Biochemist: The target is the bacterial disulfide bond reductase DsbH: MKTIISAIMMVMFSMGMNAQNRLENAKKEAMENKELILLSFSGSDWCIPCIKLHKNIIETEDFSKLRSDKIIVYINADFPRNKKNQLSSDIKKENASLADQYNPKGLFPYTLLLDSDGKVVKKWEGLPSENALAFSKEIRDLQQQQTR

The starting nanobody, numbered sequentially, is: DVQLVESGGGLVQAGGSLRVSCAASGRTFSDDAMGWFRQAPGKEREFVAAIFWTGGSTYYADSVKGRFTISRDSAKNTVYLQMNSLKPEDTAVYYCAALLYPFRAWLRRPGMYDYWGQGTQVTVSS

Computed backbone of the complex, before any changes:
Amino acid sequence: MKTIISAIMMVMFSMGMNAQNRLENAKKEAMENKELILLSFSGSDWCIPCIKLHKNIIETEDFSKLRSDKIIVYINADFPRNKKNQLSSDIKKENASLADQYNPKGLFPYTLLLDSDGKVVKKWEGLPSENALAFSKEIRDLQQQQTR
Amino acid sequence: DVQLVESGGGLVQAGGSLRVSCAASGRTFSDDAMGWFRQAPGKEREFVAAIFWTGGSTYYADSVKGRFTISRDSAKNTVYLQMNSLKPEDTAVYYCAALLYPFRAWLRRPGMYDYWGQGTQVTVSS
Repeated sequence: MKTIISAIMMVMFSMGMNAQNRLENAKKEAMENKELILLSFSGSDWCIPCIKLHKNIIETEDFSKLRSDKIIVYINADFPRNKKNQLSSDIKKENASLADQYNPKGLFPYTLLLDSDGKVVKKWEGLPSENALAFSKEIRDLQQQQTR
Repeated sequence: DVQLVESGGGLVQAGGSLRVSCAASGRTFSDDAMGWFRQAPGKEREFVAAIFWTGGSTYYADSVKGRFTISRDSAKNTVYLQMNSLKPEDTAVYYCAALLYPFRAWLRRPGMYDYWGQGTQVTVSS
């Protein structure tokens, strides 16, 4: 079976490529733990509303509890532009690939909530209107509705 | 440091052809897109063409599609723009640029490119 041989070869290669595939790792964790995936597209050193989103939501205790309570897996697809902040080649390539798939309009900030299959459950274009508490509560409610 | 150096500009009669080149140094391009932009006097810099370094996918402005061809030579770390059927309105400074995040939505947006060459003048006389 070509699929079995390909899977074995991919496992051998993916010891060096697992860092390139944060979404596939997130899908596995989300399936195992009945989580959702929060995929964020940000420009950490140039996008003012992205910086506000991080300070006002991502860096809060309310949001941190979503991760520690296993409600979401968080992926930050960051696109820094300052030379001193450049990401590794593998992460840059993965972030660009994620954006081609999920952010074809190139919006920043752009935040997506995905199910364990990578299907979009909810999206926020720009800075969310919710504060950290309301944002986090909505995600908890959606996680309960989406998982069994 | 990354440097992009354009060459091959000059004066050419309408209907003629010209090839401009962009030699890159200071990094090995593998995940990047390379673009050509142009700026005529009194106008904003506009997208001309782009190529993904890996895979070789190409993109063109409508105004040049069918007349211009972008290509790359990995061994020379060089990108080319072959310009055929040149018109006076093609007169501009042509800039080479590198996009480190080859995100398709950014290819046509000059503000998203990370490195720029100094430009080469192309003048098309009638």

All structures and effects on binding here are computed predictions, not measurements.

In the first trial, how is binding affected by the binder swaps P102V and Y113L?

Structural biologist: Very negatively, the prediction says. In the starting CDR3, P102 grazes target A96 and D100, and Y113 makes a backbone hydrogen bond to target R81. The variant has no reliable pose, and either swap could be responsible.

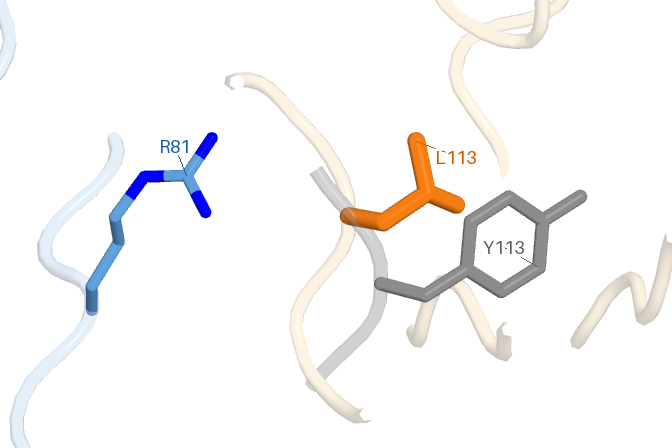
Y113L beside target R81, with the old side chain gray, the new one orange and target residues blue. The close-ups each come from a single predicted structure, whose polar contacts are dashed; the discussion ignores those that don't recur across predictions.

Biochemist: Would Y113L alone bind better or worse than the incumbent, our best design so far?

Structural biologist: Far worse, as modelled, again without a dependable pose. Leucine could offer the same backbone bond to target R81, so I infer that the tyrosine side chain matters, perhaps by shaping CDR3. The starting design stays.

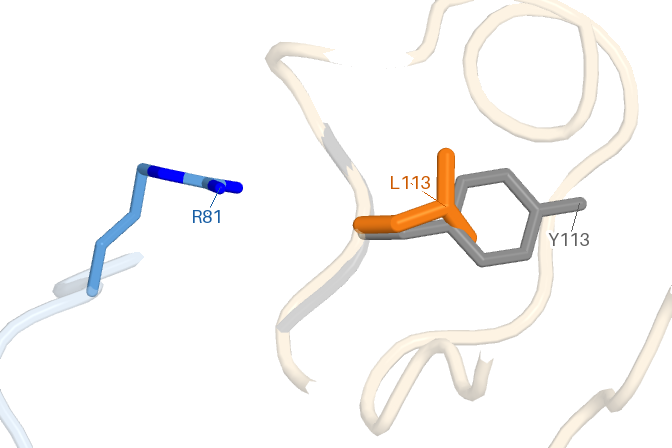
Y113L laid onto the earlier design's pose, beside target R81.

Biochemist: Before I order R104K, does it hurt binding?

Structural biologist: No, it's predicted to help, and it joins the incumbent. Lysine keeps this CDR3 position's backbone hydrogen bond and packing with D100, on a target helix, but loses arginine's salt bridge. Those contacts don't explain the gain.

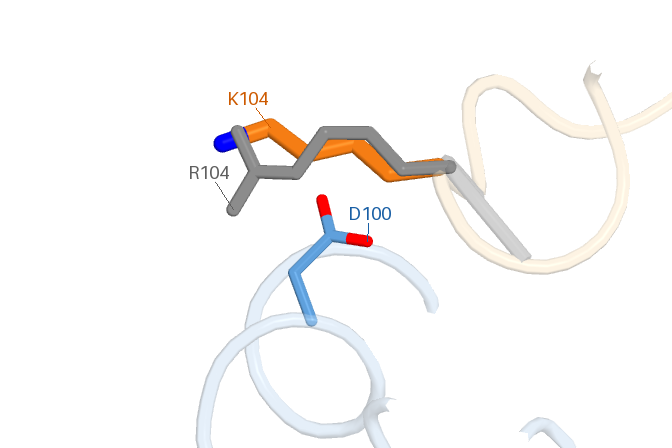
R104K beside target D100.

Biochemist: What does M112K do to binding?

Structural biologist: Predicted binding falls sharply, so methionine stays. Binder M112 makes a backbone hydrogen bond to target R81, whereas the variant can't be placed with confidence. A positive charge near that arginine may be unwelcome.

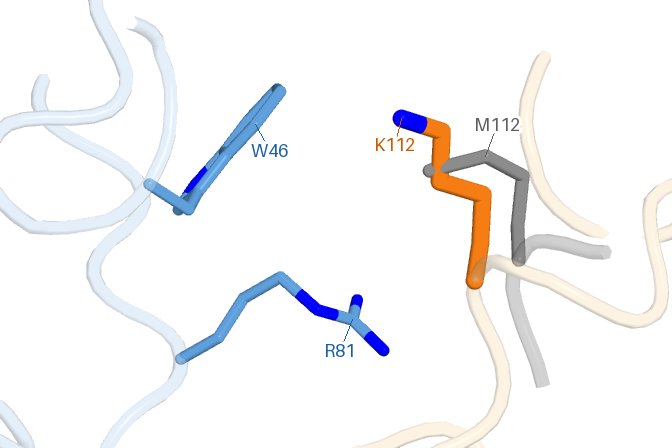
M112K with target W46 and R81.

Biochemist: Would F103L bind better or worse than the incumbent?

Structural biologist: Far worse, by prediction. Binder F103 rests against target A99, D100, G106 and F108, and with leucine no convincing pose emerges. A smaller, branched side chain probably can't cover that patch as a flat ring does.

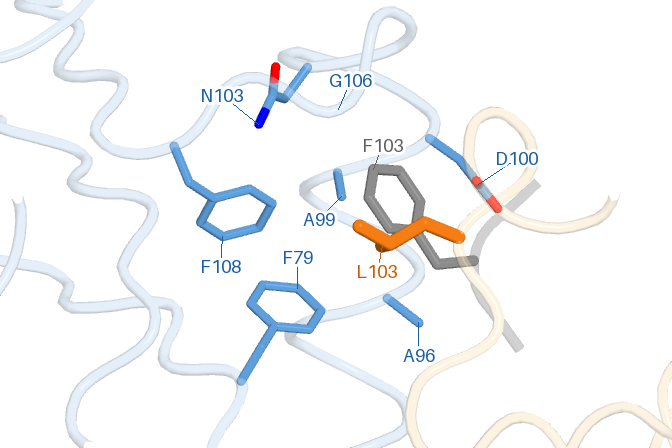
F103L among target F79, A96, A99, D100, N103, G106 and F108.

Biochemist: Before D31S with R109I goes on the order sheet, does binding suffer?

Structural biologist: Yes, it's expected to suffer badly, so neither is kept. In CDR1, D31 hydrogen-bonds to target S89 and leans on K93, while R109 in CDR3 only brushes target G106. The variant's placement is uncertain, and I can't separate the effects of the two lost charges.

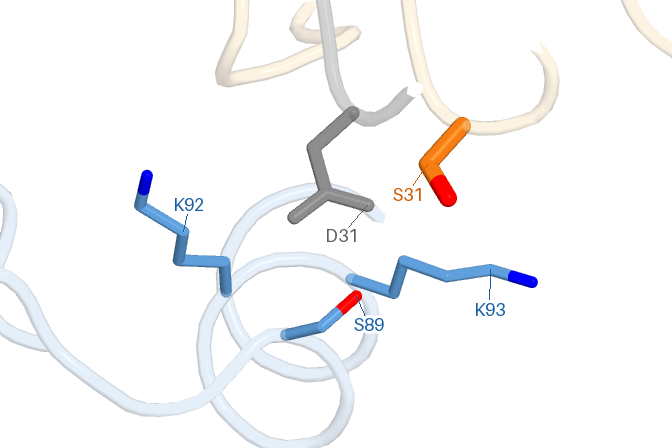
D31S with target S89, K92 and K93.

Biochemist: How does D114F affect binding?

Structural biologist: Negatively, as computed. Binder D114 forms a salt bridge with target R81, where phenylalanine merely packs. Binder R109 gains a hydrogen bond to the backbone of target G106, but that apparently doesn't make up for the charge pair. Aspartate stays.

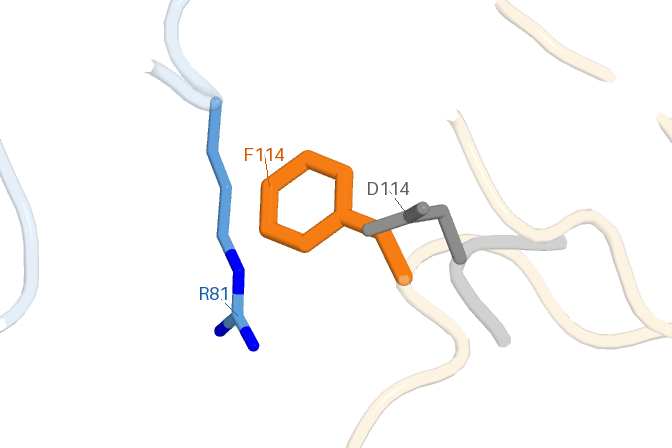
D114F beside target R81.

Biochemist: Is T54S with G111D better or worse than the incumbent?

Structural biologist: Better, in the prediction, and both carry forward. Neither residue at CDR2 position 54 makes a lasting target contact. In CDR3, G111 only skims target R81, while D111 makes a backbone hydrogen bond to it. That could explain the gain, but neither swap is tested alone.

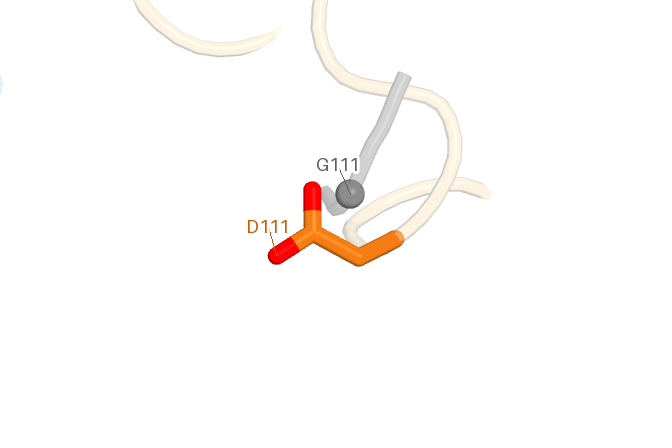
G111D, with no target residue close enough to draw.

Biochemist: If I order L100D with D111T, am I hurting binding?

Structural biologist: Yes, predicted binding weakens, so both are dropped. Binder L100 makes a backbone hydrogen bond to target K92, while aspartate there only grazes K92 and Q86. Threonine at 111 likewise loses the bond to target R81. Either loss could matter, despite a new hydrogen bond from binder R109 to the backbone of target K105.

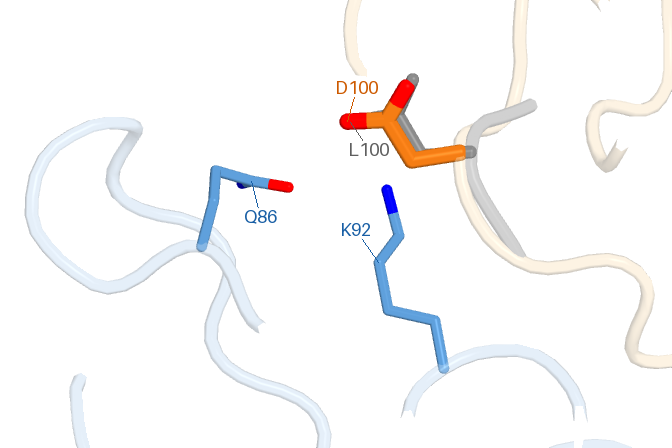
L100D with target Q86 and K92.

Biochemist: How is binding affected by L100G?

Structural biologist: Positively, as modelled, making this the new incumbent. Glycine keeps the backbone hydrogen bond to target K92, so that contact doesn't need leucine's side chain. Removing the bulk may let CDR3 settle more comfortably, though the unchanged bond can't account for the gain.

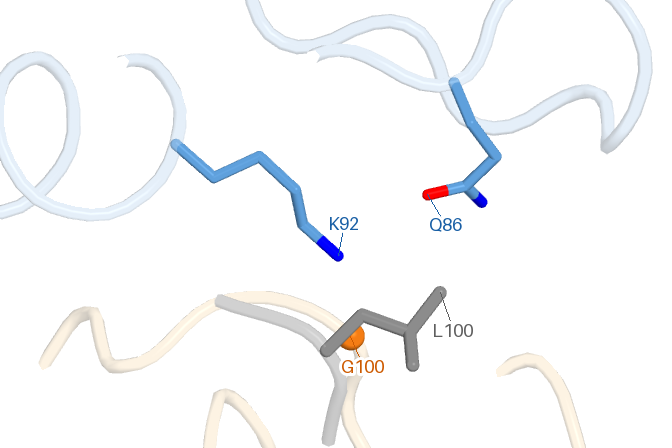
L100G with target Q86 and K92.

Biochemist: Would D31Y with F103Y bind better or worse?

Structural biologist: Worse, by prediction, so the incumbent stands. Binder Y103 keeps the ring's packing and adds hydrogen bonds to target N103 and G106, and binder P102 gains contact with target K93. But Y31 loses aspartate's hold on target S89 and K93. I suspect that loss, although the swaps aren't separated.

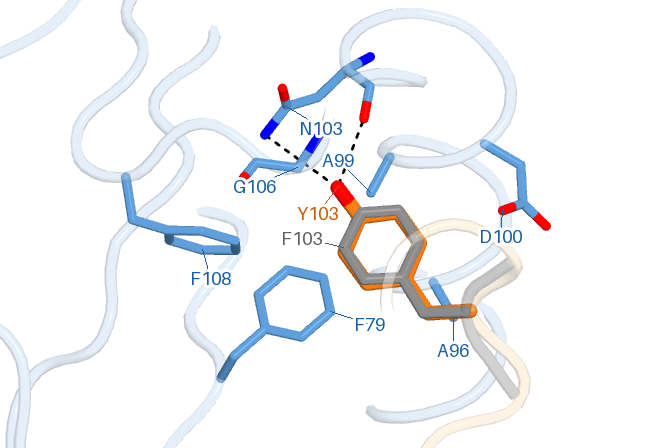
F103Y among target F79, A96, A99, D100, N103, G106 and F108.

Biochemist: Before I order D31E, does it cost any binding?

Structural biologist: No, it's predicted to be essentially neutral, and D31 stays. Glutamate loses the hydrogen bond to target S89 but still lies against S89 and K93. A snug acidic residue near that lysine may matter more than the bond.

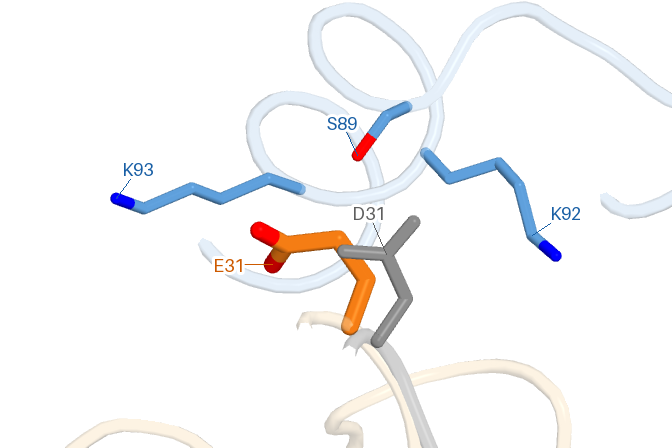
D31E with target S89, K92 and K93.

Biochemist: How is binding affected by G100A with P102L?

Structural biologist: It isn't, really, as computed. Alanine keeps the backbone bond to target K92. Proline's packing against target A96 gives way to leucine's glancing contacts with K93, A96 and D100, and binder M112 stops packing against target W46. These changes seem tolerated together, but neither swap is kept.

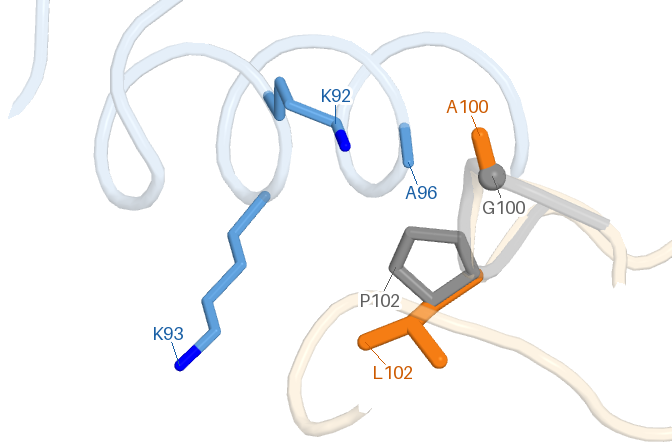
P102L and G100A with target K92, K93 and A96.

Biochemist: Would Y113Q bind better or worse than the incumbent?

Structural biologist: Far worse, the prediction says. Binder Y113 now hardly meets target R81. Glutamine makes a backbone hydrogen bond to that arginine, but binder D111 loses its own. That trade scarcely explains so large a drop. As with leucine, I suspect the loop needs tyrosine's support.

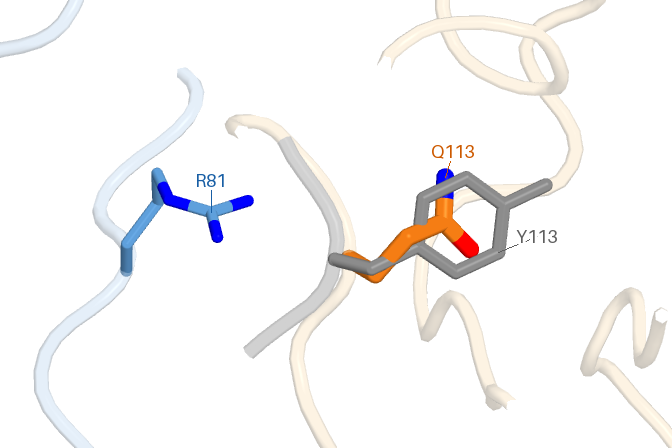
Y113Q beside target R81.

Biochemist: Before I add Y101R to the order, does it hurt?

Structural biologist: Yes, modelled binding suffers severely. Binder Y101 nestles against target F79 and K92 and hydrogen-bonds to the backbone of P80. Arginine yields no trustworthy pose, plausibly because it removes the ring and puts a positive charge beside the lysine.

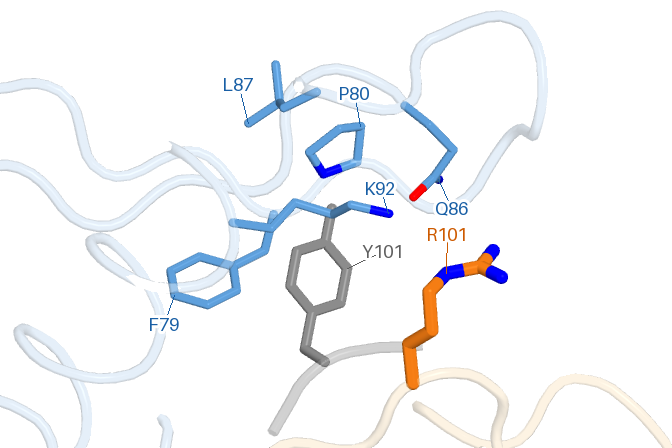
Y101R among target F79, P80, Q86, L87 and K92.

Biochemist: What does D111N do to binding?

Structural biologist: Very little, by prediction, so D111 stays. Asparagine keeps the backbone hydrogen bond to target R81, suggesting that the negative charge is dispensable. These similarly shaped residues may favor a backbone geometry that glycine and threonine don't.

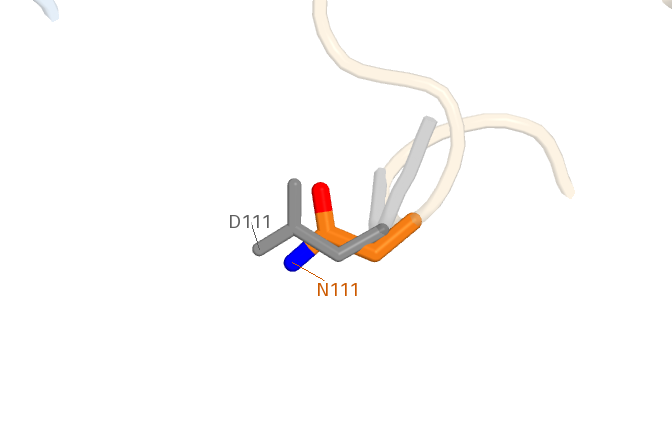
D111N, with no target residue close enough to draw.

Biochemist: Which design comes out best overall?

Structural biologist: The one carrying T54S, L100G, R104K and G111D. It's predicted to bind far better than the start, with a confidently modelled interface: DVQLVESGGGLVQAGGSLRVSCAASGRTFSDDAMGWFRQAPGKEREFVAAIFWSGGSTYYADSVKGRFTISRDSAKNTVYLQMNSLKPEDTAVYYCAALGYPFKAWLRRPDMYDYWGQGTQVTVSS

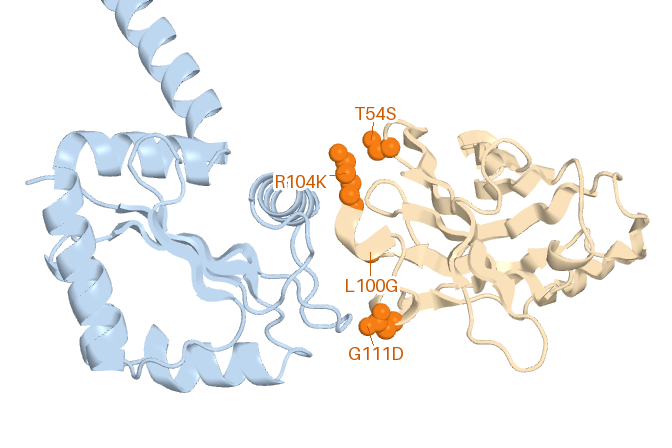
The final complex, with the target pale blue, the binder pale orange and side chains that differ from the start as orange spheres.

Biochemist: So what does this target want from a binder?

Structural biologist: The predictions favor an aromatic CDR3. Y101 lies against target F79 and K92, F103 covers the patch around target A99 and F108, and W106, never varied, meets target W46, F79 and F108. They also favor tyrosine at 113, despite its sparse contact.

Around those rings, they favor acidic side chains facing basic ones: binder D114 with target R81, aspartate or glutamate at 31 by target K93, and the untested D1 with target K83.

Backbone hydrogen bonds complete the interface. Binder position 100 bonds to target K92 and suits glycine, or perhaps alanine. Position 104 bonds to target D100 and does better with lysine than arginine. Target R81 is held by aspartate or asparagine at 111 and by M112, which also rests on target W46.

The predictions argue against giving up the rings at binder positions 101, 103 or 113, trading the salt bridge at 114 for packing, or placing a positive charge at 101 or 112.